# Reshaping a nanobody against a UPF0102 protein

A phenylalanine sits on a β-strand of the target, among valines and lysines, with a tyrosine further along and a loop region nearby. This is the binding site on UPF0102 protein SAMN02910406_01654 from Oscillospiraceae, and the binder is a nanobody of 120 residues. Every structure and outcome here is a computed prediction, untested by experiment.

Target sequence: MQKKQNSRDIGEDYVCGYLRENGYEILERNFTVRGGEIDIIASQGNKIAFVEVKTRKVGALTTGESAITYTKKQRLIKTARVYLSKKNIKAFCRFDVAVVHHDGGKVVFFKYYRSAFDASSK

Starting nanobody: EVQLVESGGGLVQAGGSLRLSCAASGFTDNDYLMTWYRQAPGKEREWVAAIGPDGYAVYADSVKGRFTISRDNSKNTVYLQMNSLKPEDTAVYYCNVDVVLPDGSIKNYWGQGTQVTVSS

This is the structural model for those sequences.
């Protein structure tokens, strides 16, 4: 069975479910261009959310995980602009972060941050 | 600031029970994951049980059916009920909290640990 792929997808699947329950339509997953990738792209009304998903397995000893760096933010912003251009979309954009902790496919902790950063303000 | 204090450790005979407590202070809400870890002499620290803010709990295979994690949000305290204790459960037990910041980074806090010793 493909448990390794399912484990990597557990966080993204959960976040997609969360977004759908909150009225979002999932437009694309793992949108990739040279120099960048966006985990989930979703829409609600005239807003587009570009979502970064951070998934951790319970018991993984990771201390002081860094904030999304300036460089990472710029790559996400550039990638989002490519997406909007390719789709000819004119919408308000938002960059969100989701954090998922799981054990064997069971989500034990979930937090979603709307507007973790903004291309126009910071 | 977050502070975590474990208590309830001690010496117990195999087959006995202990209840550990982790009292948390410095939190403004209950939106965090709390995990019990243990570390035996000469071994790496390993997770034992974790509980989310809604009370959903998960357990390491080695303790399933014997240990129960629970939380009392009114007291900011998490408990680990340990039944049917075995000598291999001997370890220092630590509570750990991951606080997720708005930018997605995780700040991790540890207690000082409480010794559990199970004699045969």
């Amino acid at each position: 069975m493909q448990k390794k792929q399912n484990s990597r997808d557990i966080g993204e699947d959960y976040v997609c479910g969360y977004l759908r329950e909150n009225g979002y339509e999932i437009l694309e997953r793992n949108f990739t261009v040279r120099g960048g990738e966006i985990d989930i792209i979703a829409s609600q009304g005239n807003k587009i959310a570009f979502v970064e998903v951070k998934t951790r397995k319970v018991g993984a000893l990771t201390t002081g995980e860094s904030a999304i760096t300036y460089t990472k933010k710029q790559r996400l912003i550039k990638t989002a602009r490519v997406y909007l251009s390719k789709k000819n979309i004119k919408a308000f954009c938002r960059f969100d972060v989701a954090v998922v902790h799981h054990d064997g496919g069971k989500v034990v902790f979930f937090k979603y941050y709307r507007s973790a950063f903004d291309a126009s303000s910071k | 600031e977050v502070q975590l204090v474990e208590s309830g450790g001690g010496l117990v005979q195999a087959g006995g029970s202990l209840r550990l407590s982790c009292a948390a202070s410095g939190f403004t809400d209950n939106d965090y994951l709390m995990t019990w870890y243990r570390q035996a002499p000469g071994k790496e620290r390993e997770w034992v049980a974790a509980i989310g803010p809604d009370g959903y709990a998960v357990y390491a295979d080695s303790v399933k059916g014997r240990f129960t994690i629970s939380r009392d949000n009114s007291k900011n305290t998490v408990y680990l009920q340990m039944n049917s204790l075995k000598p291999e459960d001997t370890a220092v037990y630590y509570c750990n909290v991951d606080v997720v910041l708005p930018d997605g980074s995780i700040k991790n806090y540890w207690g000082q640990g409480t010794q559990v010793t199970v004699s045969s």

Residues are numbered sequentially along each chain, without an antibody numbering scheme. Replacements are always in the binder, and each variant is made from the best design so far.

## p.Pro53Asp

Binder Pro53, in CDR2, rests against target Phe109. Computed against the starting design, p.Pro53Asp is negative for binding. The model can no longer place the nanobody reliably. A carboxylate is probably a poor partner for the aromatic ring, and the loop also loses proline's rigidity.

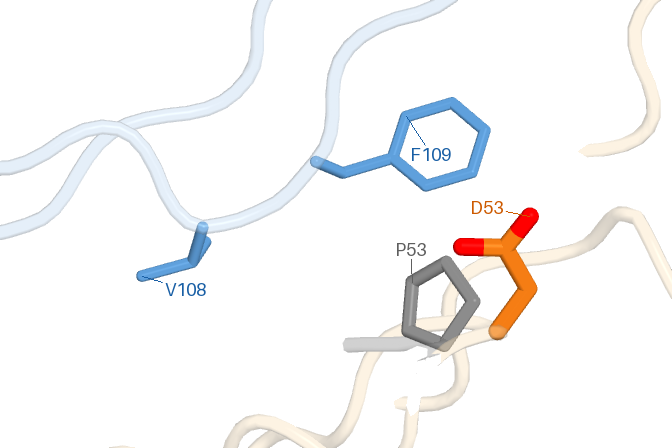
The p.Pro53Asp site near target Val108 and Phe109, with the old side chain gray, the new one orange and target residues blue. Throughout, dashed lines are the polar contacts of just the one model drawn; the text follows the consensus of the predictions, so the two can differ.

## p.Tyr59Leu/p.Asp98Tyr

Binder Tyr59, in CDR2, grazes target Asp103, while Asp98, in CDR3, forms a salt bridge with target Arg56. This double variant is predicted to bind about as well as the starting design, and is not kept.

Leu59 has no lasting contact, Tyr98 lies against target Arg56 and His101, and binder Tyr37 gains a hydrogen bond to the backbone of target Ala60. Either the salt bridge matters little or the new contacts offset its loss.

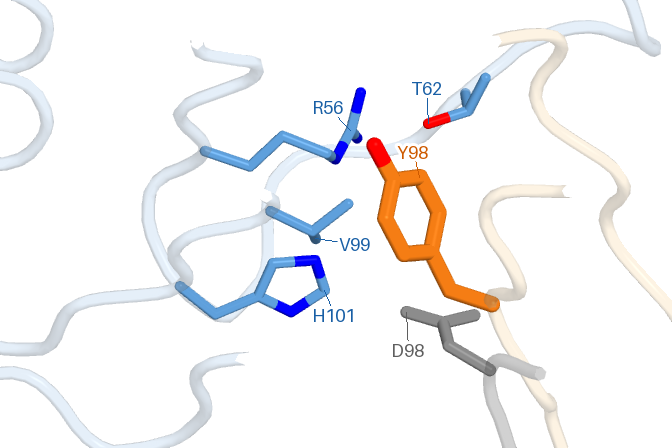
The p.Asp98Tyr site with target Arg56, Thr62, Val99 and His101.

## p.Leu33Phe/p.Ile51Tyr

Binder Leu33, in CDR1, nestles against target His101, Val108 and Phe109. Ile51, in CDR2, makes no sustained contact. With both replacements in place, the binder is predicted to fall far short of the starting design.

No dependable binding arrangement emerges. Phenylalanine may crowd the space that leucine fills, or tyrosine may disturb CDR2; the pair cannot separate these explanations.

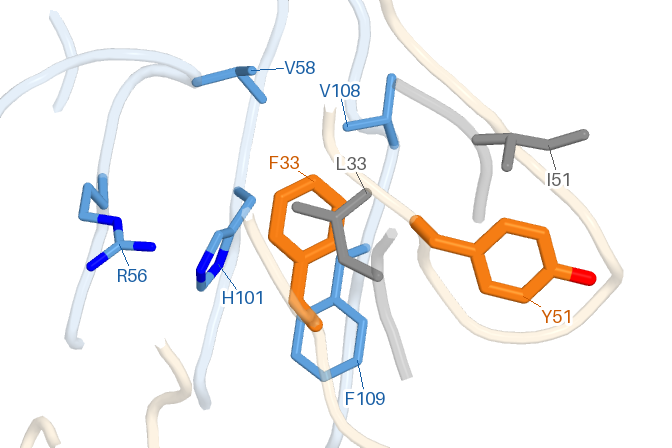
The p.Leu33Phe/p.Ile51Tyr sites with target Arg56, Val58, His101, Val108 and Phe109.

## p.Gly52Asp

Binder Gly52, in CDR2, only brushes target Val108. Variant p.Gly52Asp brings a large loss of predicted affinity, and the docking becomes uncertain. A plausible cause is the cost of burying a negative charge against a valine and its strand backbone.

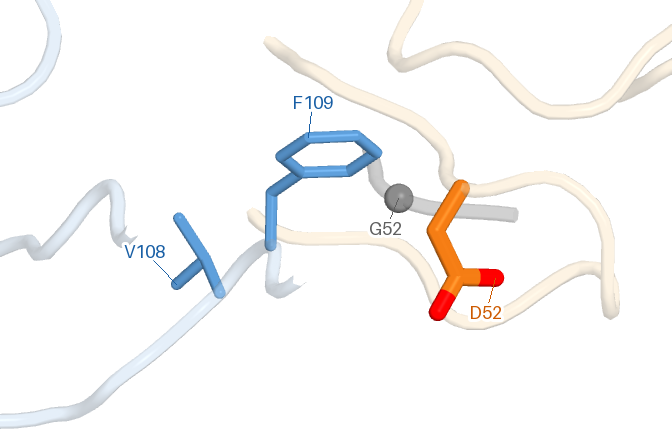
The p.Gly52Asp site with target Val108 and Phe109.

## p.Val99Leu

Consider p.Val99Leu, at a CDR3 position that has no regular contact with the target. Relative to the starting design, predicted affinity is raised, and Leu99 is carried forward.

The leucine also stays clear of the target, so contacts do not explain the gain. It may support the loop's shape from within.

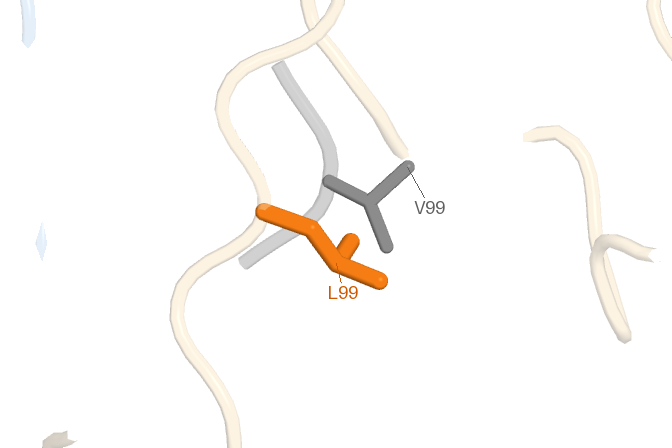
The p.Val99Leu site, with no target residue close enough to be drawn.

## p.Asn108Ser

Binder Asn108, in CDR3, lightly touches target Arg56 and Thr62. When serine is tried, modelled binding holds steady against the best design so far, and Asn108 stays. The shorter side chain loses those faint contacts, which suggests they contribute little.

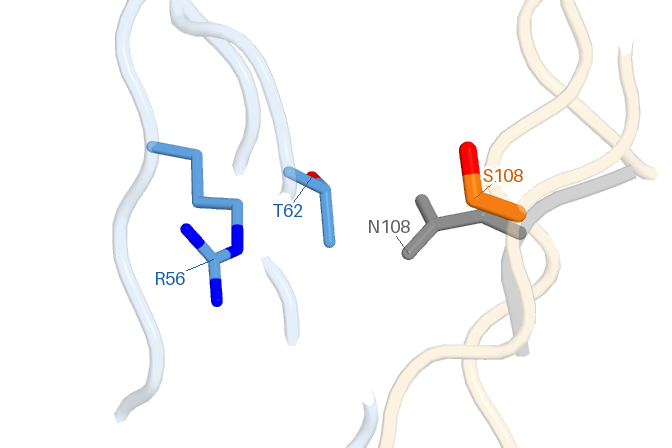
The p.Asn108Ser site with target Arg56 and Thr62.

## p.Val58His

Binder Val58, in CDR2, sits against target Asp103 and Val108. Computed against the best design so far, p.Val58His is strongly negative for binding. The model finds no convincing placement for the binder. The larger, polar ring probably does not fit where a compact valine does.

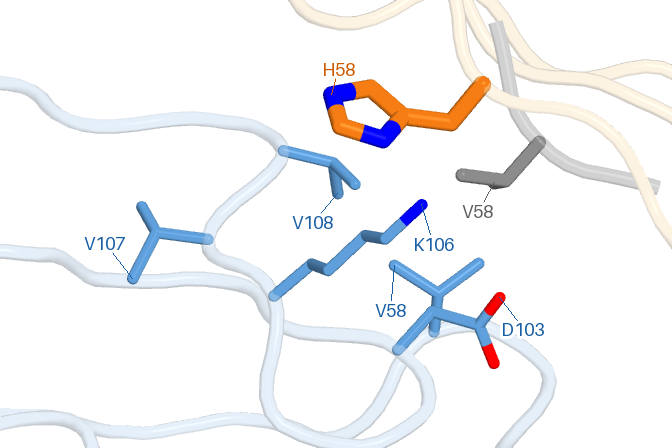
The p.Val58His site with target Val58, Asp103, Lys106, Val107 and Val108.

## p.Val58Ile

The same binder valine, beside target Asp103 and Val108, now gains a single methylene group. The p.Val58Ile variant is a weaker predicted binder than the best design so far.

Ile58 touches target Val58 and Val108 but leaves target Asp103, as does binder Trp47. Together with histidine, this suggests a tight size limit, even for hydrophobic side chains.

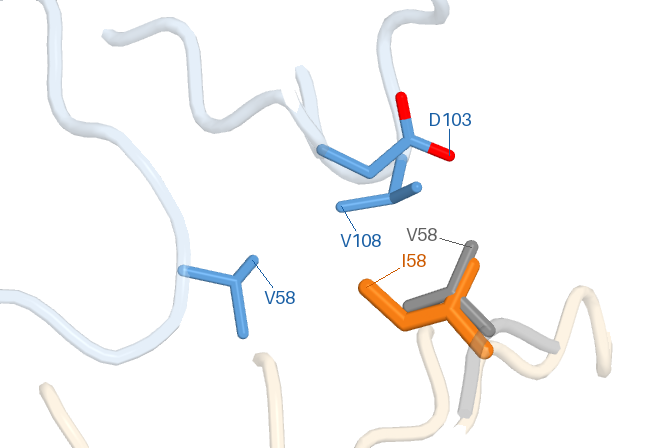
The p.Val58Ile site with target Val58, Asp103 and Val108.

## p.Leu101Val

Binder Leu101, in CDR3, makes glancing contact with target Tyr113. With p.Leu101Val in place, the binder underperforms the best design so far in the prediction.

Val101 still skims Tyr113, but its neighbours shift. Binder Pro102 leaves that tyrosine and Trp47 leaves target Asp103, while Ser105 gains a hydrogen bond to the backbone of target Ile68 and Ile106 meets target Lys54. Valine's branching close to the backbone may favor a less suitable loop shape.

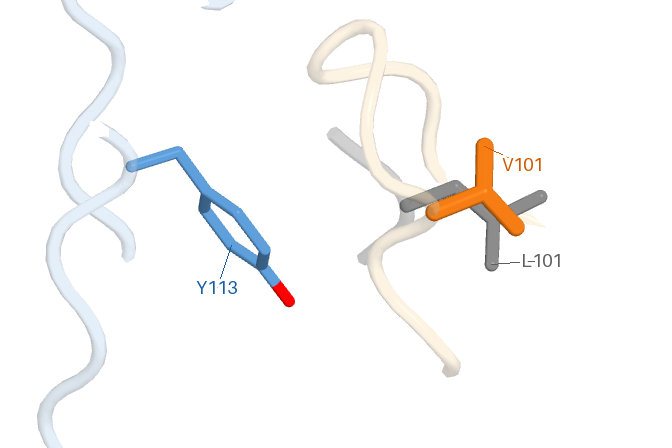
The p.Leu101Val site with target Tyr113.

## p.Pro53Tyr

Here tyrosine replaces the binder proline that leans on target Phe109. Variant p.Pro53Tyr gives a large loss of predicted affinity, with no well-defined complex. Since both aspartate and tyrosine do poorly, the position seems to need proline's compact nonpolar ring, its backbone constraint, or both.

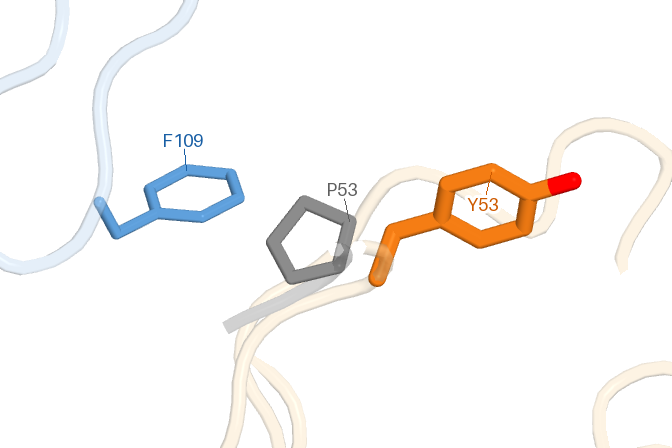
The p.Pro53Tyr site with target Phe109.

## p.Gly52Asn/p.Ile106Leu

Consider a pair of replacements: binder Gly52 lies just within reach of target Val108, and Ile106, in CDR3, grazes target Arg56 and Ser66. Relative to the best design so far, predicted affinity is raised, and both are carried forward alongside Leu99.

Asn52 rests on target Val108 and hydrogen-bonds to its backbone, while Leu106 meets target Lys54 and Ser66. Binder Trp47 loses contact with target Asp103, and binder Val58 with target Val108. Asparagine is about the size of aspartate but is neutral and can donate a hydrogen bond, which may explain their different fates at position 52. This variant alone cannot assign the credit.

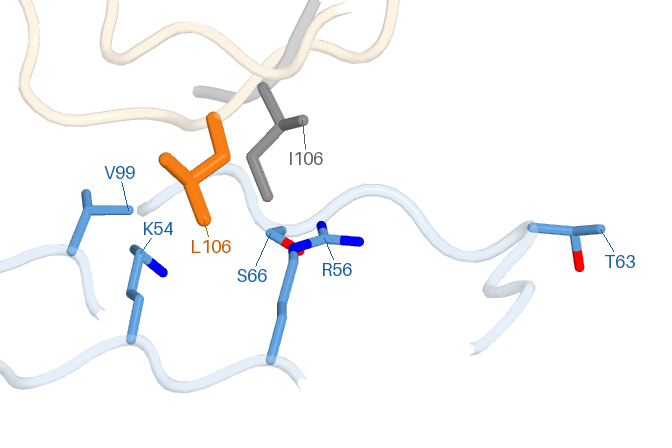
The p.Ile106Leu site with target Lys54, Arg56, Thr63, Ser66 and Val99.

## p.Asp98Asn

Binder Asp98 still pairs with target Arg56. When its neutral counterpart asparagine is tried, modelled binding holds steady, and the best design so far is unchanged.

The salt bridge disappears, and Asn98 merely brushes target His101. The ion pair therefore seems to offer little net benefit, perhaps because both charges must give up water to form it.

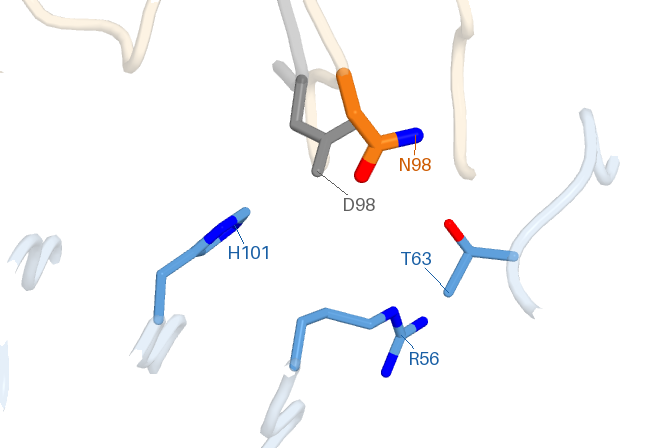
The p.Asp98Asn site with target Arg56, Thr63 and His101.

## p.Asp98Pro

Proline now replaces the binder aspartate bridged to target Arg56. Computed against the best design so far, p.Asp98Pro is positive for binding, and it is carried forward.

Pro98 has no persistent target contact, but further along CDR3, Val100 gains contact with target Lys111, Asp103 with target Ala67, and Ser105 with target Ser66. Removing the charge with asparagine changes little, so the likelier explanation is that proline holds the loop in a useful shape.

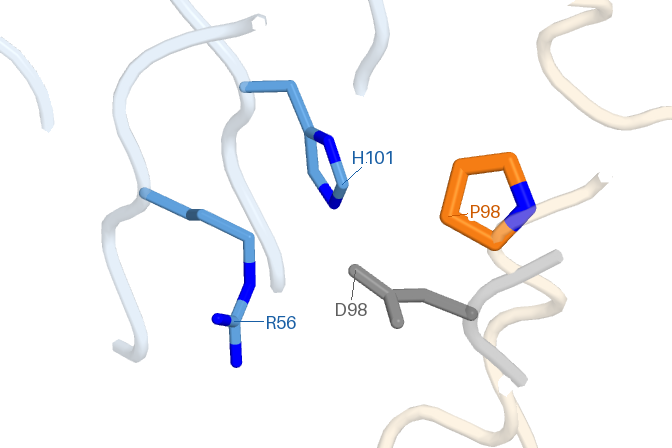
The p.Asp98Pro site with target Arg56 and His101.

## p.Tyr56Ser

Binder Tyr56, in CDR2, lies across target Lys106 and Val108 and hydrogen-bonds to the lysine. The p.Tyr56Ser variant is a much weaker predicted binder than the best design so far.

Ser56 holds no contact with the target. Binder Asn52 no longer nestles against target Val108, and Leu33 leaves target His101, which Pro98 now touches. A hydroxyl alone is apparently insufficient: the ring probably supplies both reach and a broad nonpolar surface.

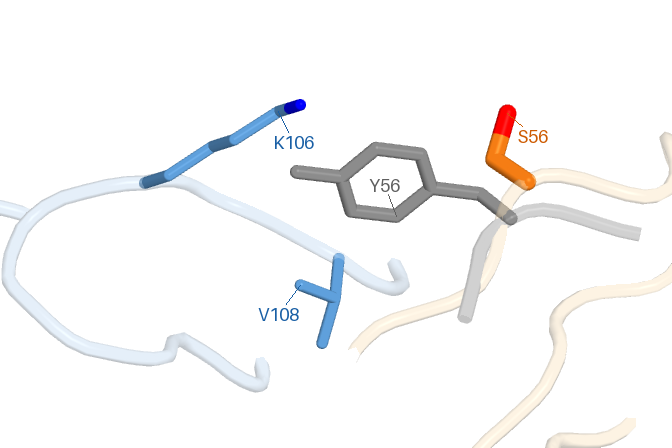
The p.Tyr56Ser site with target Lys106 and Val108.

## p.Tyr56Asp/p.Gly104Ile

This variant replaces binder Tyr56, the partner of target Lys106 and Val108, and CDR3 Gly104, which just reaches target Lys54, Val97 and Val99. With both replacements in place, the binder is predicted to underperform the best design so far.

Asp56 makes no stable contact despite the nearby lysine. Ile104 meets target Lys54, Val97 and Tyr113, and Pro98 meets target His101. However, binder Leu33 leaves target Phe109, and Val100 loses both its contact with target Lys111 and its backbone hydrogen bond to target Tyr113. Losing Tyr56 is a likely contributor, given the serine result; the effect of Ile104 remains unresolved.

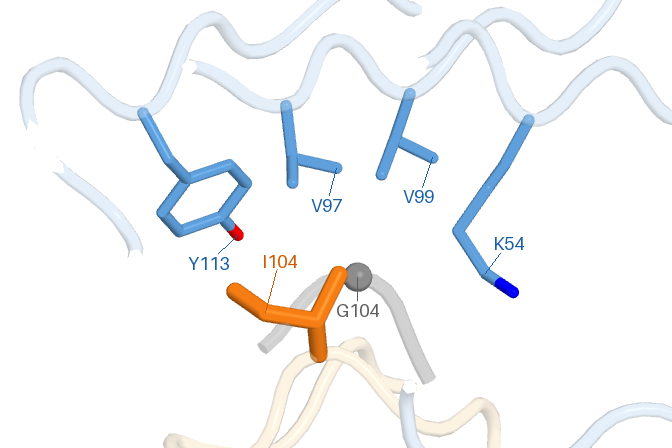
The p.Gly104Ile site with target Lys54, Val97, Val99 and Tyr113.

## p.Leu33Ser/p.Gly104Asp

Binder Leu33 contacts target His101 and Phe109, and Gly104 skims target Lys54, Val97 and Val99. The double variant shows a large loss of predicted affinity, and the model cannot settle on a placement. Serine removes nonpolar surface, while aspartate brings a charge near the target's valines. Either could be responsible.

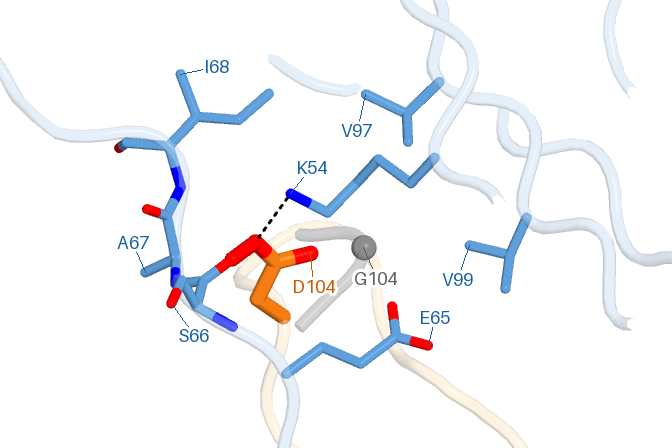
The p.Gly104Asp site with target Lys54, Glu65, Ser66, Ala67, Ile68, Val97 and Val99.

## p.Leu106Ile

Consider restoring isoleucine at binder position 106, where leucine now lies against target Arg56. Relative to the best design so far, predicted affinity is neither raised nor lowered, and Leu106 stays.

Ile106 keeps the Arg56 contact, although binder Val100's side contact with target Tyr113 lapses. The two isomers look interchangeable here. This points to Asn52 as the main source of the earlier paired gain, though Pro98 has since changed the background.

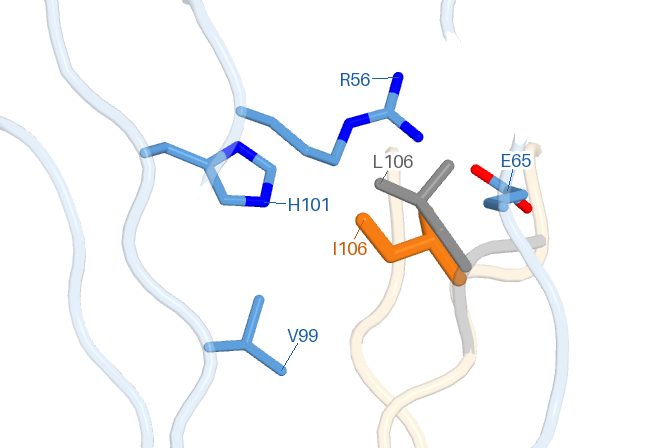
The p.Leu106Ile site with target Arg56, Glu65, Val99 and His101.

## p.Leu101Arg

Binder Leu101 remains in slight contact with target Tyr113. When arginine is tried, modelled binding holds steady against the best design so far, and the replacement is not kept.

Arg101 likewise only grazes the tyrosine. Binder Asp103 gains a backbone-to-backbone hydrogen bond with target Ile68, while Ser105 leaves target Ser66. Tolerance of arginine but not valine suggests that shape near the backbone matters more here than hydrophobicity.

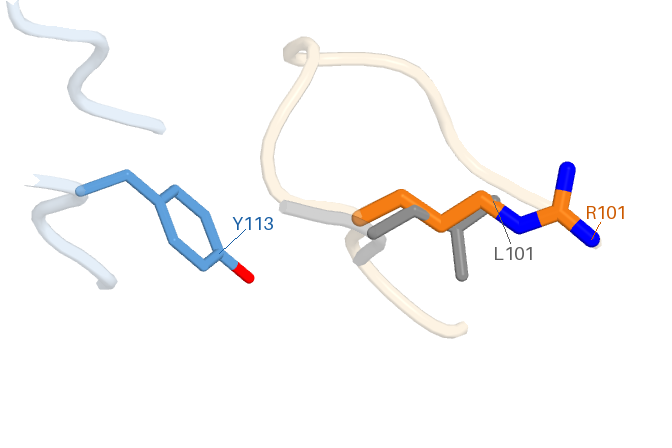
The p.Leu101Arg site with target Tyr113.

## The final design

The best design overall is p.Gly52Asn/p.Asp98Pro/p.Val99Leu/p.Ile106Leu. It is predicted to bind far better than the starting nanobody, and its interface is modelled with confidence.

Final sequence: EVQLVESGGGLVQAGGSLRLSCAASGFTDNDYLMTWYRQAPGKEREWVAAINPDGYAVYADSVKGRFTISRDNSKNTVYLQMNSLKPEDTAVYYCNVPLVLPDGSLKNYWGQGTQVTVSS

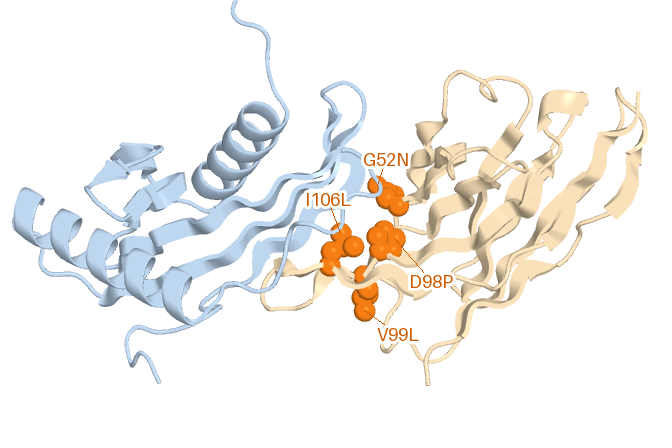
The whole final complex, with the target pale blue, the binder pale orange and side chains that differ from the start shown as orange spheres.

## What this target wants from a binder

The predictions favor close-fitting cover over target Val108 and Phe109. In the binder, that means proline at 53, valine at 58, and tyrosine at 56, which also reaches target Lys106. Asparagine at 52 adds a hydrogen bond to the target backbone. Leucine looks suitable at 33, although its replacements come only in pairs.

In CDR3, the predictions favor Pro98 and Leu99, probably for loop shape. Binder Val100 touches target Val99, Phe109, Lys111 and Tyr113 and hydrogen-bonds to the tyrosine's backbone. Position 106 accepts leucine or isoleucine, and 101 accepts leucine or arginine. Binder Asp31 pairs with target Lys111, while framework Tyr37, Arg45, Trp47 and Trp110 cover target Val58, Gly59 and Leu61 between them. These residues, like Val100, are never varied, so their importance is inferred from contacts alone.

The predictions disfavor aspartate at binder positions 52 and 53, extra bulk at 53 and 58, loss of the ring at 56, and valine at 101. They give no reason to preserve the salt bridge to target Arg56: a well-shaped loop appears to be worth more.